An aspartate on a helix near the target's C-terminus marked the binding site, where two arginines of the starting binder converged on its carboxylate. Nonpolar side chains lay beside it, and an exposed strand edge ran nearby. The target was a NUDIX family hydrolase from the Terrabacteria group, or possibly one domain of it, and the design was a 67-residue minibinder.

Target sequence: MEENMEIFKNKLIVHGLIIIDEKYIVIKRSAIKRGKPNVFPKYWDIPGGSVEDYETPVEALVREIKEEVGLDVNIKQIIHEDSNYDKSKNIMFTRLVYKCSLKETGCLPIIKLDPEEHTEYRLISSLEDLNTEKIVPFLADILLDKQ

Starting binder: DEERDAKSLELQRKAIRSLRLLRRGSKASIAELKEVLATVDEMEEHHGIIDMGMYFRAKRLLAKARQ

Predicted complex (target, then binder):
């Protein structure tokens, strides 16, 4: 029996919509992560992750983008927020999505993925460029606004 | 498995449809807003996660439509 029952927690996660010449960087979630089925396996997503202890959201996002796509970015304004509740963990995940731009402009970026987390990347202009693919709902929501 | 993938694609289409319905605001019908709530329930059953934004957007519009 758990002595520390599931206490309700709020956790902050951050994501970056990296814009290059009116296109967005999207990355495909792996099917298996650390030997276990991934959450939202094979869904198109954008770079991001949890804000760790003693990090600010902006610092977390810079770190996550470097880790996941190997890019150095400027973090701009928040363009979207949402919340998802995970009943099994009793955690409310609140997401902040930032607009991002490359620090180095005028060149095609060199994108370096960690294949244990993401298996593919694309530069897209619209939701229709991912037609017939699985897309995390918050990203679909953002892209609908860009139409 | 392949059944889970097929369900995921179906839910993806329903989620996008739901987001479009919510963008219609007051022009969305009561039936359409109930459809959004059903999709939220299906997504919870399949993913274990409640999309709170989609849920509350639909609930607020539904409450307005019933007044």
């Amino acid at each position: 029996m758990e002595e520390n029952m599931e206490i309700f927690k709020n956790k902050l996660i951050v994501h970056g919509l990296i814009i290059i010449d009116e296109k967005y960087i999207v990355i495909k979630r792996s099917a298996i992560k650390r030997g276990k089925p991934n959450v939202f396996p094979k869904y198109w997503d954008i770079p991001g992750g949890s804000v760790e202890d003693y990090e600010t959201p902006v610092e977390a996002l810079v770190r996550e983008i470097k880790e996941e796509v190997g890019l150095d970015v400027n973090i701009k304004q928040i363009i979207h927020e949402d919340s998802n509740y995970d009943k099994s963990k009793n955690i409310m995940f609140t997401r902040l999505v930032y607009k991002c731009s490359l620090k180095e402009t005028g060149c095609l970026p060199i994108i370096k993925l960690d294949p244990e987390e993401h298996t593919e990347y694309r530069l897209i202009s619209s939701l229709e460029d991912l037609n017939t693919e699985k897309i995390v709902p918050f990203l679909a929501d953002i892209l609908l606004d860009k139409q | 498995d392949e059944e889970r993938d097929a369900k995921s694609l179906e839910l993806q289409r329903k989620a996008i449809r739901s987001l479009r319905l919510l963008r219609r605001g007051s022009k969305a019908s009561i039936a359409e807003l109930k459809e959004v709530l059903a999709t939220v329930d299906e997504m919870e059953e399949h993913h274990g996660i409640i999309d709170m934004g989609m849920y509350f957007r639909a609930k607020r519009l539904l409450a307005k439509a019933r007044q």

All structures and binding outcomes here were computed, and none was checked by experiment. Each mutant carried one substitution in the binder and was compared with the reference, meaning the best design up to that point, beginning with the starting binder.

## Mutant 1: L9K

Predicted affinity following L9K turned out higher. On the binder's first helix, leucine had rested against target K134, and lysine did the same despite the like charges. Hydrogen bonds appeared elsewhere, from binder S8 to target K134 and from binder H47 to target Y43, so the benefit may have been indirect. L9K was carried forward.

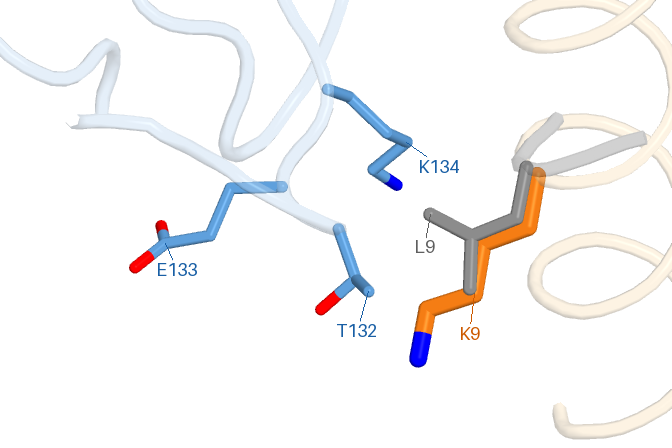
L9K with target T132, E133 and K134, showing the old side chain in gray, the new one in orange and target residues in blue. Dashes in these pictures mark polar contacts in a single prediction; the text follows the consensus of the predictions, so the two can differ.

## Mutant 2: M52D

Compared with the reference, the binder carrying M52D showed a large loss of predicted affinity. Methionine, in the third helix, had made a backbone hydrogen bond to target S83 and nestled among S83, N84, Y85 and M92. The mutant could not be placed reliably on the target. A short, charged side chain probably could not fill that space or tolerate burial there.

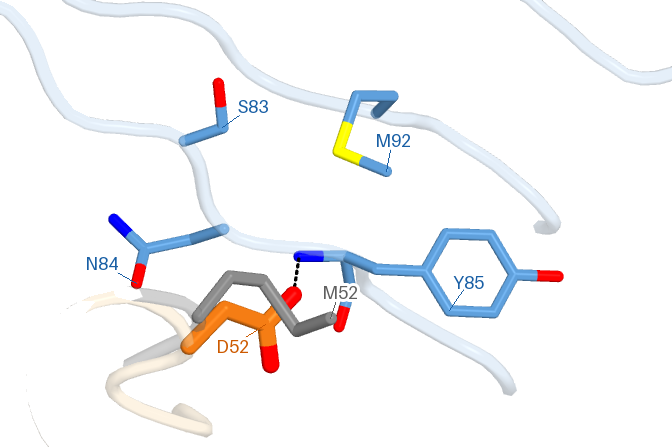
M52D with target S83, N84, Y85 and M92.

## Mutant 3: S8F

Adding S8F was expected to make binding much weaker. This first-helix serine had hydrogen-bonded to target K134, whereas phenylalanine lay against target P41 and Y43. The new packing apparently did not compensate for losing a small polar group, and the ring may have crowded the helix.

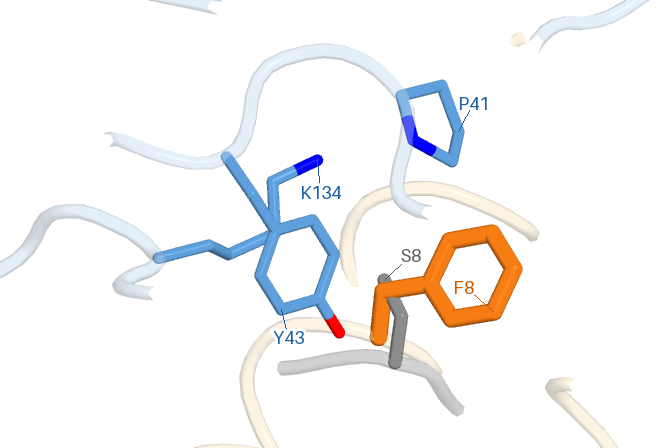
S8F beside target P41, Y43 and K134.

## Mutant 4: R23L

The R23L mutant was modelled as a far worse binder than the reference. From the first helix, arginine had formed salt bridges with target D141 and D145, hydrogen-bonded to the D141 backbone and leaned on L144. With leucine, no dependable binding arrangement emerged, plausibly because it offered those acidic residues no partner.

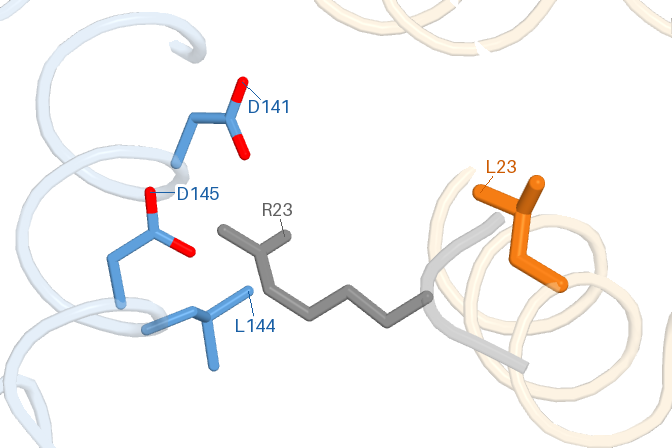
R23L laid onto the earlier design's pose, with target D141, L144 and D145.

## Mutant 5: H47F

Computed affinity after H47F was essentially unchanged. Histidine, on the second helix, had touched target F40 and Y43 and hydrogen-bonded to the latter. Phenylalanine kept both aromatic contacts without that bond, while binder E44 gained packing and binder G48 a backbone hydrogen bond, both with target K87. These changes may have balanced out, and histidine stayed.

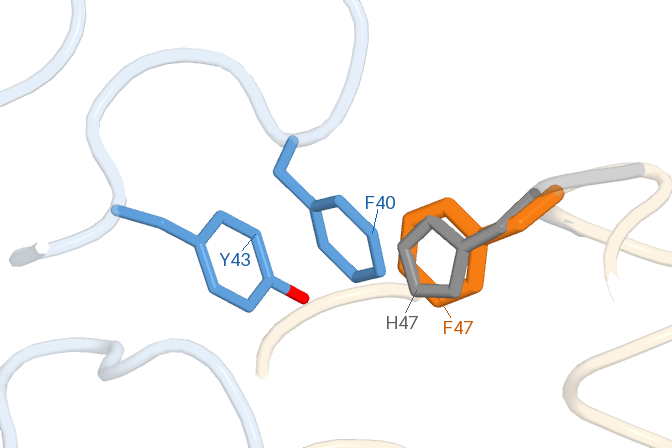
H47F next to target F40 and Y43.

## Mutant 6: R23M

Relative to the reference, the binder with R23M lost predicted affinity. Methionine reached target L144 and D145, but arginine's salt bridges and its hydrogen bond to the D141 backbone were gone. A long, flexible side chain seemed able to replace the packing, though not the polar interactions.

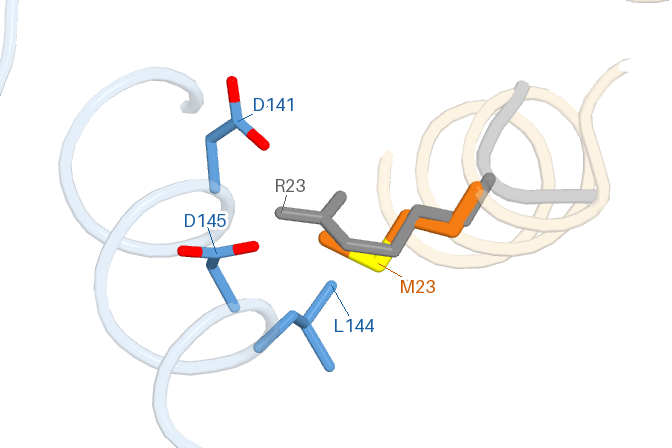
R23M with target D141, L144 and D145.

## Mutant 7: I50R

Introducing I50R was predicted to tighten binding. This position, on the binder's short strand, kept its backbone hydrogen bond to target Y85 but lost isoleucine's packing against that residue. Arginine made no new contact, so the contacts did not explain the gain. I50R joined L9K in the reference.

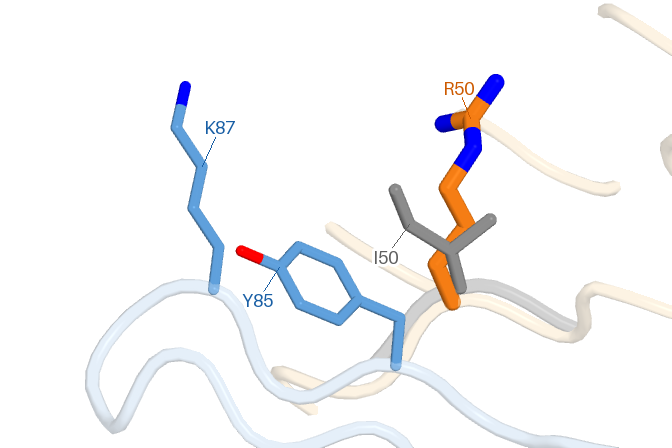
I50R alongside target Y85 and K87.

## Mutant 8: R57I

In the predictions, R57I made a much poorer binder than the reference. The third-helix arginine had formed a salt bridge with target D141, while isoleucine found no lasting contact. Binder S8 also lost its hydrogen bond to target K134, and binder R20 its contact with target L144. The salt bridge may therefore have helped seat the wider interface.

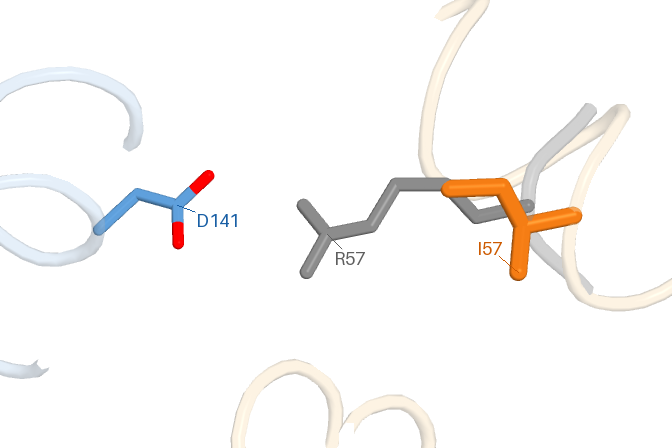
R57I and target D141.

## Mutant 9: I16W

Modelled affinity following I16W came out far lower. Isoleucine, on the first helix, had only grazed target L127 and A140, and tryptophan pressed against both as well as I135. Binder Q12 gained a hydrogen bond to the target E133 backbone, but binder S8 lost its bond to target K134 and binder R20 its packing on target L144. The bulky ring may have shifted the helix.

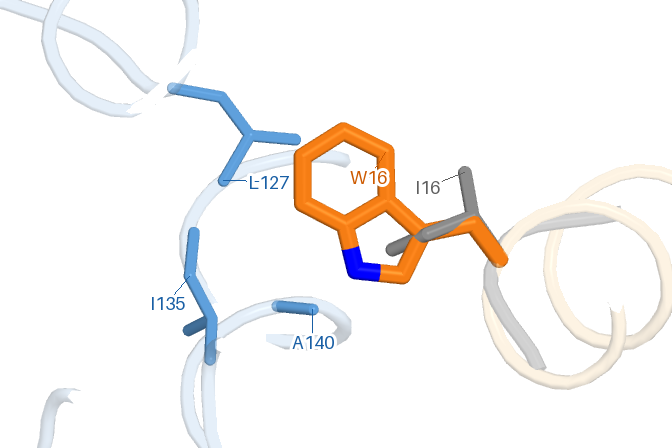
I16W among target L127, I135 and A140.

## Mutant 10: D51H

Against the reference, the D51H binder showed a drop in computed affinity. The aspartate on the binder's strand had sat at the fringe of target S83, N84 and P137. Histidine settled against P137, while the hydrogen bond from binder S8 to target K134 disappeared. Whether added bulk or lost charge was responsible remained unclear.

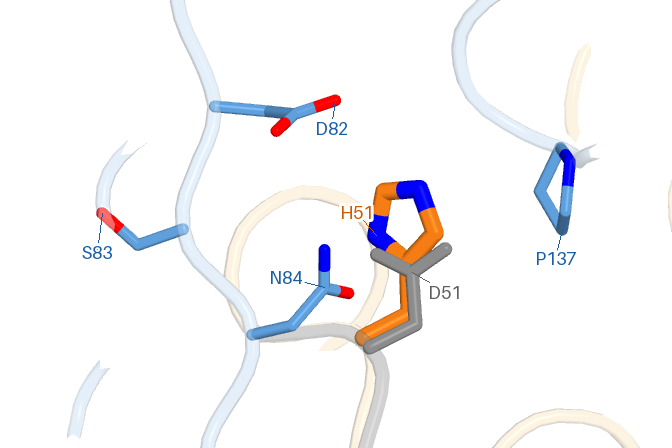
D51H with target D82, S83, N84 and P137.

## Mutant 11: R50E

Putting R50E into the binder was expected to weaken binding. Glutamate preserved the backbone hydrogen bond to target Y85, just as arginine had. The charge reversal may have been unfavorable near an acidic target surface, but no change in contacts demonstrated this.

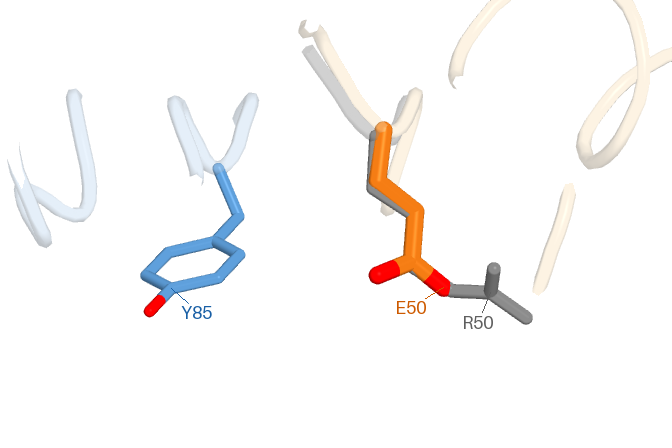
R50E beside target Y85.

## Mutant 12: D5H

The D5H mutant was predicted to bind about as well as the reference. Near the start of the first helix, aspartate and histidine each made only glancing contact with target K134, which suggested that little depended on this side chain. The substitution was not kept.

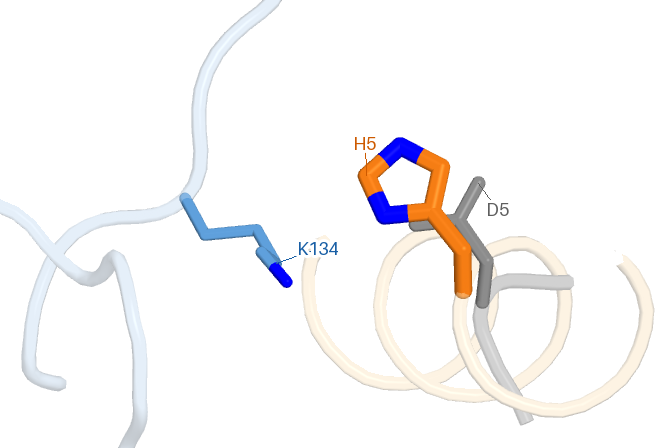
D5H near target K134.

## Mutant 13: R23N

With R23N, predicted affinity turned out lower. Asparagine merely brushed target D141 and L144, where arginine had packed on L144 and bridged D141 and D145. Polarity alone seemed insufficient, and all three replacements pointed to a need for both reach and positive charge.

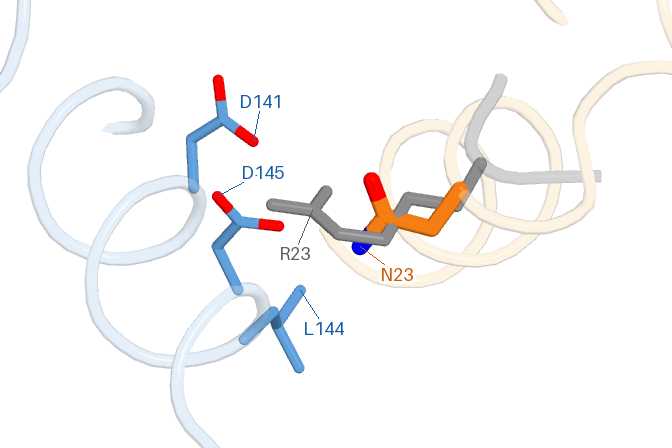
R23N with target D141, L144 and D145.

## Mutant 14: Q12E

The binder carrying Q12E had less modelled affinity than the reference. Like glutamine at this first-helix position, glutamate touched target K134 and hydrogen-bonded to the I135 backbone, and it added packing on I135. These contacts did not account for the loss, although partly burying a charge could have been costly.

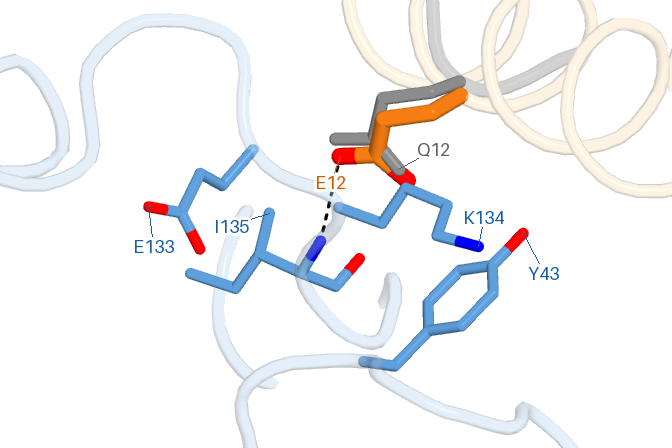
Q12E with target Y43, E133, K134 and I135.

## Mutant 15: R50N

Adding R50N was computed to loosen binding. The backbone hydrogen bond to target Y85 again survived, leaving no visible cause. Asparagine generally suits strands less well than arginine does, but strand preference alone could not explain why arginine had also outperformed isoleucine.

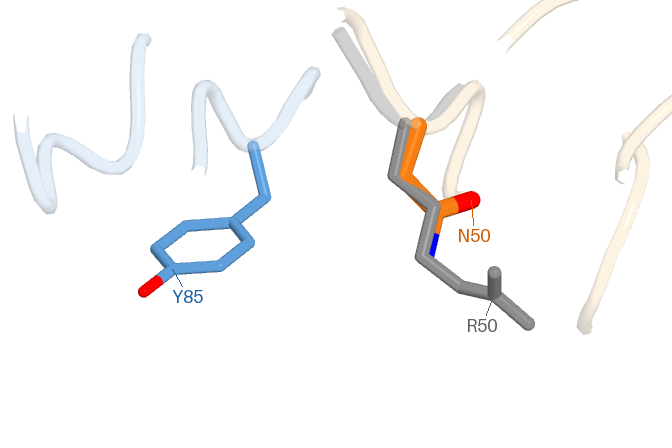
R50N next to target Y85.

## Mutant 16: Q12S

The Q12S mutant was a better predicted binder than the reference. Serine retained glutamine's contact with target K134 and its hydrogen bond to the I135 backbone, and also met Y43. Binder S8 gained a backbone hydrogen bond to target Y43, while binder L19 and R23 gained packing on target P137 and D145, respectively. The smaller side chain may have let the helix sit closer. Q12S was carried forward.

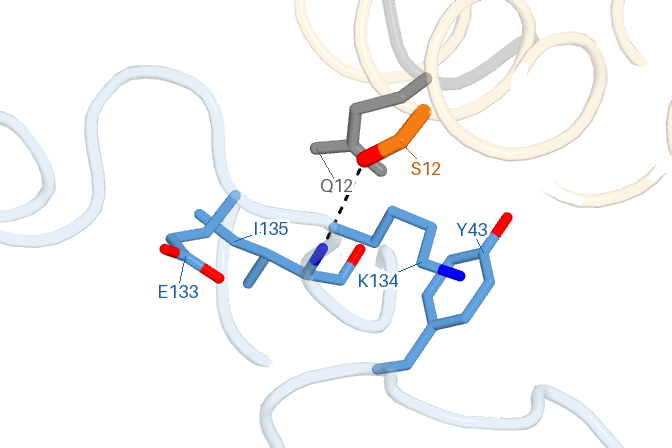
Q12S with target Y43, E133, K134 and I135.

## Mutant 17: L19S

Computed affinity fell following L19S. Leucine, on the first helix, had covered target P137, A140, D141 and L144. Serine scarcely reached the last two, and binder R23 lost its packing on target D145. The small polar group presumably left this largely nonpolar patch poorly covered.

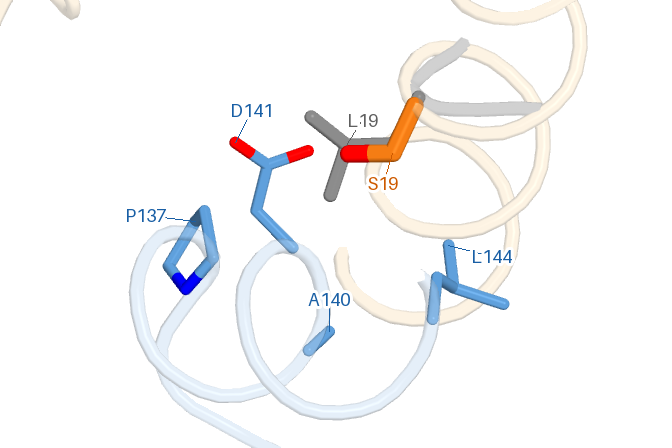
L19S facing target P137, A140, D141 and L144.

## Mutant 18: L19R

Compared with the reference, the L19R binder suffered a steep loss of predicted affinity. Arginine kept contact with target P137 and D141 and formed a salt bridge with the latter, but gave up A140 and L144. Binder R57 lost its own bridge to target D141, and binder S8 its packing on target Y43. The new arginine seemed to displace an existing partner while sacrificing hydrophobic contact.

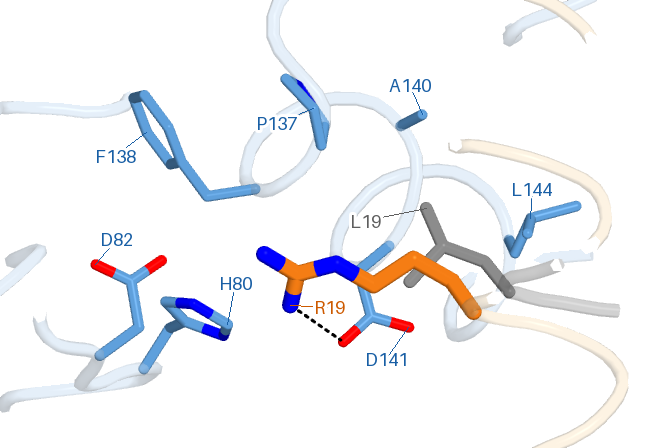
L19R with target H80, D82, P137, F138, A140, D141 and L144.

## Mutant 19: R50V

Introducing R50V was expected to leave binding about the same. Valine kept the backbone hydrogen bond to target Y85 and added packing against it. Binder M43 gained contact with target P137, and binder E44 gained packing and a salt bridge with target K87, while binder R23 lost packing on target D145. The extra contacts brought no clear advantage, so arginine remained.

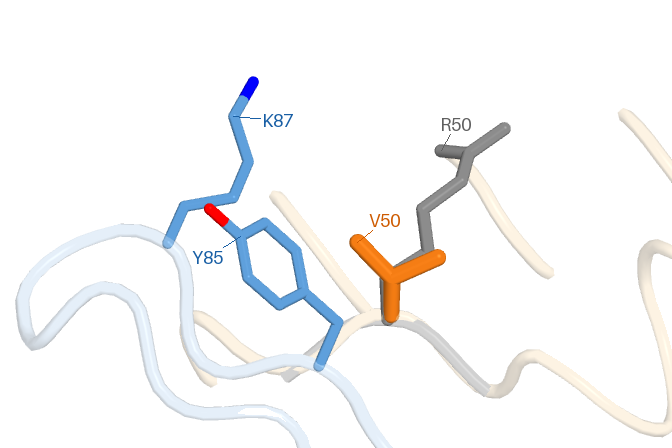
R50V alongside target Y85 and K87.

## The final design and what the target favored

The best design was L9K+Q12S+I50R. It was predicted to bind far better than the starting binder, and its interface was modelled with confidence.

Final binder: DEERDAKSKELSRKAIRSLRLLRRGSKASIAELKEVLATVDEMEEHHGIRDMGMYFRAKRLLAKARQ

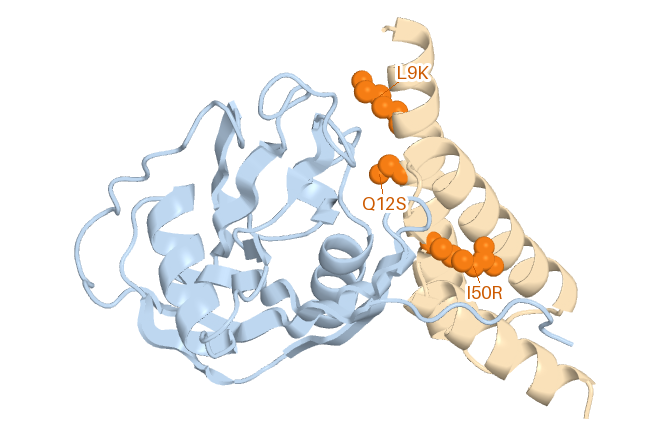
The final complex, with the target in pale blue, the binder in pale orange and the side chains that differ from the start as orange spheres.

The predictions favored arginines at binder positions 23 and 57, both paired with target D141 and the former also with D145. Beside them, they favored leucine at binder position 19 over target P137, A140 and L144. At the target's strand edge, binder M52 supplied packing and a backbone bond to target S83, while the backbone of binder position 50 paired with target Y85. Arginine and valine fared similarly at position 50, whereas isoleucine, glutamate and asparagine each trailed arginine.

Near target Y43, K134 and I135, the predictions preferred small, neutral, polar serines at binder positions 8 and 12, with lysine at position 9. Histidine at binder position 5 and phenylalanine at 47 were tolerated. The binder changes to avoid, on this computed evidence, were removing either arginine that faced D141, placing serine or arginine at 19, introducing an acid at 12 or 52, and adding rings at 8, 16 or 51, even where those rings made new contacts.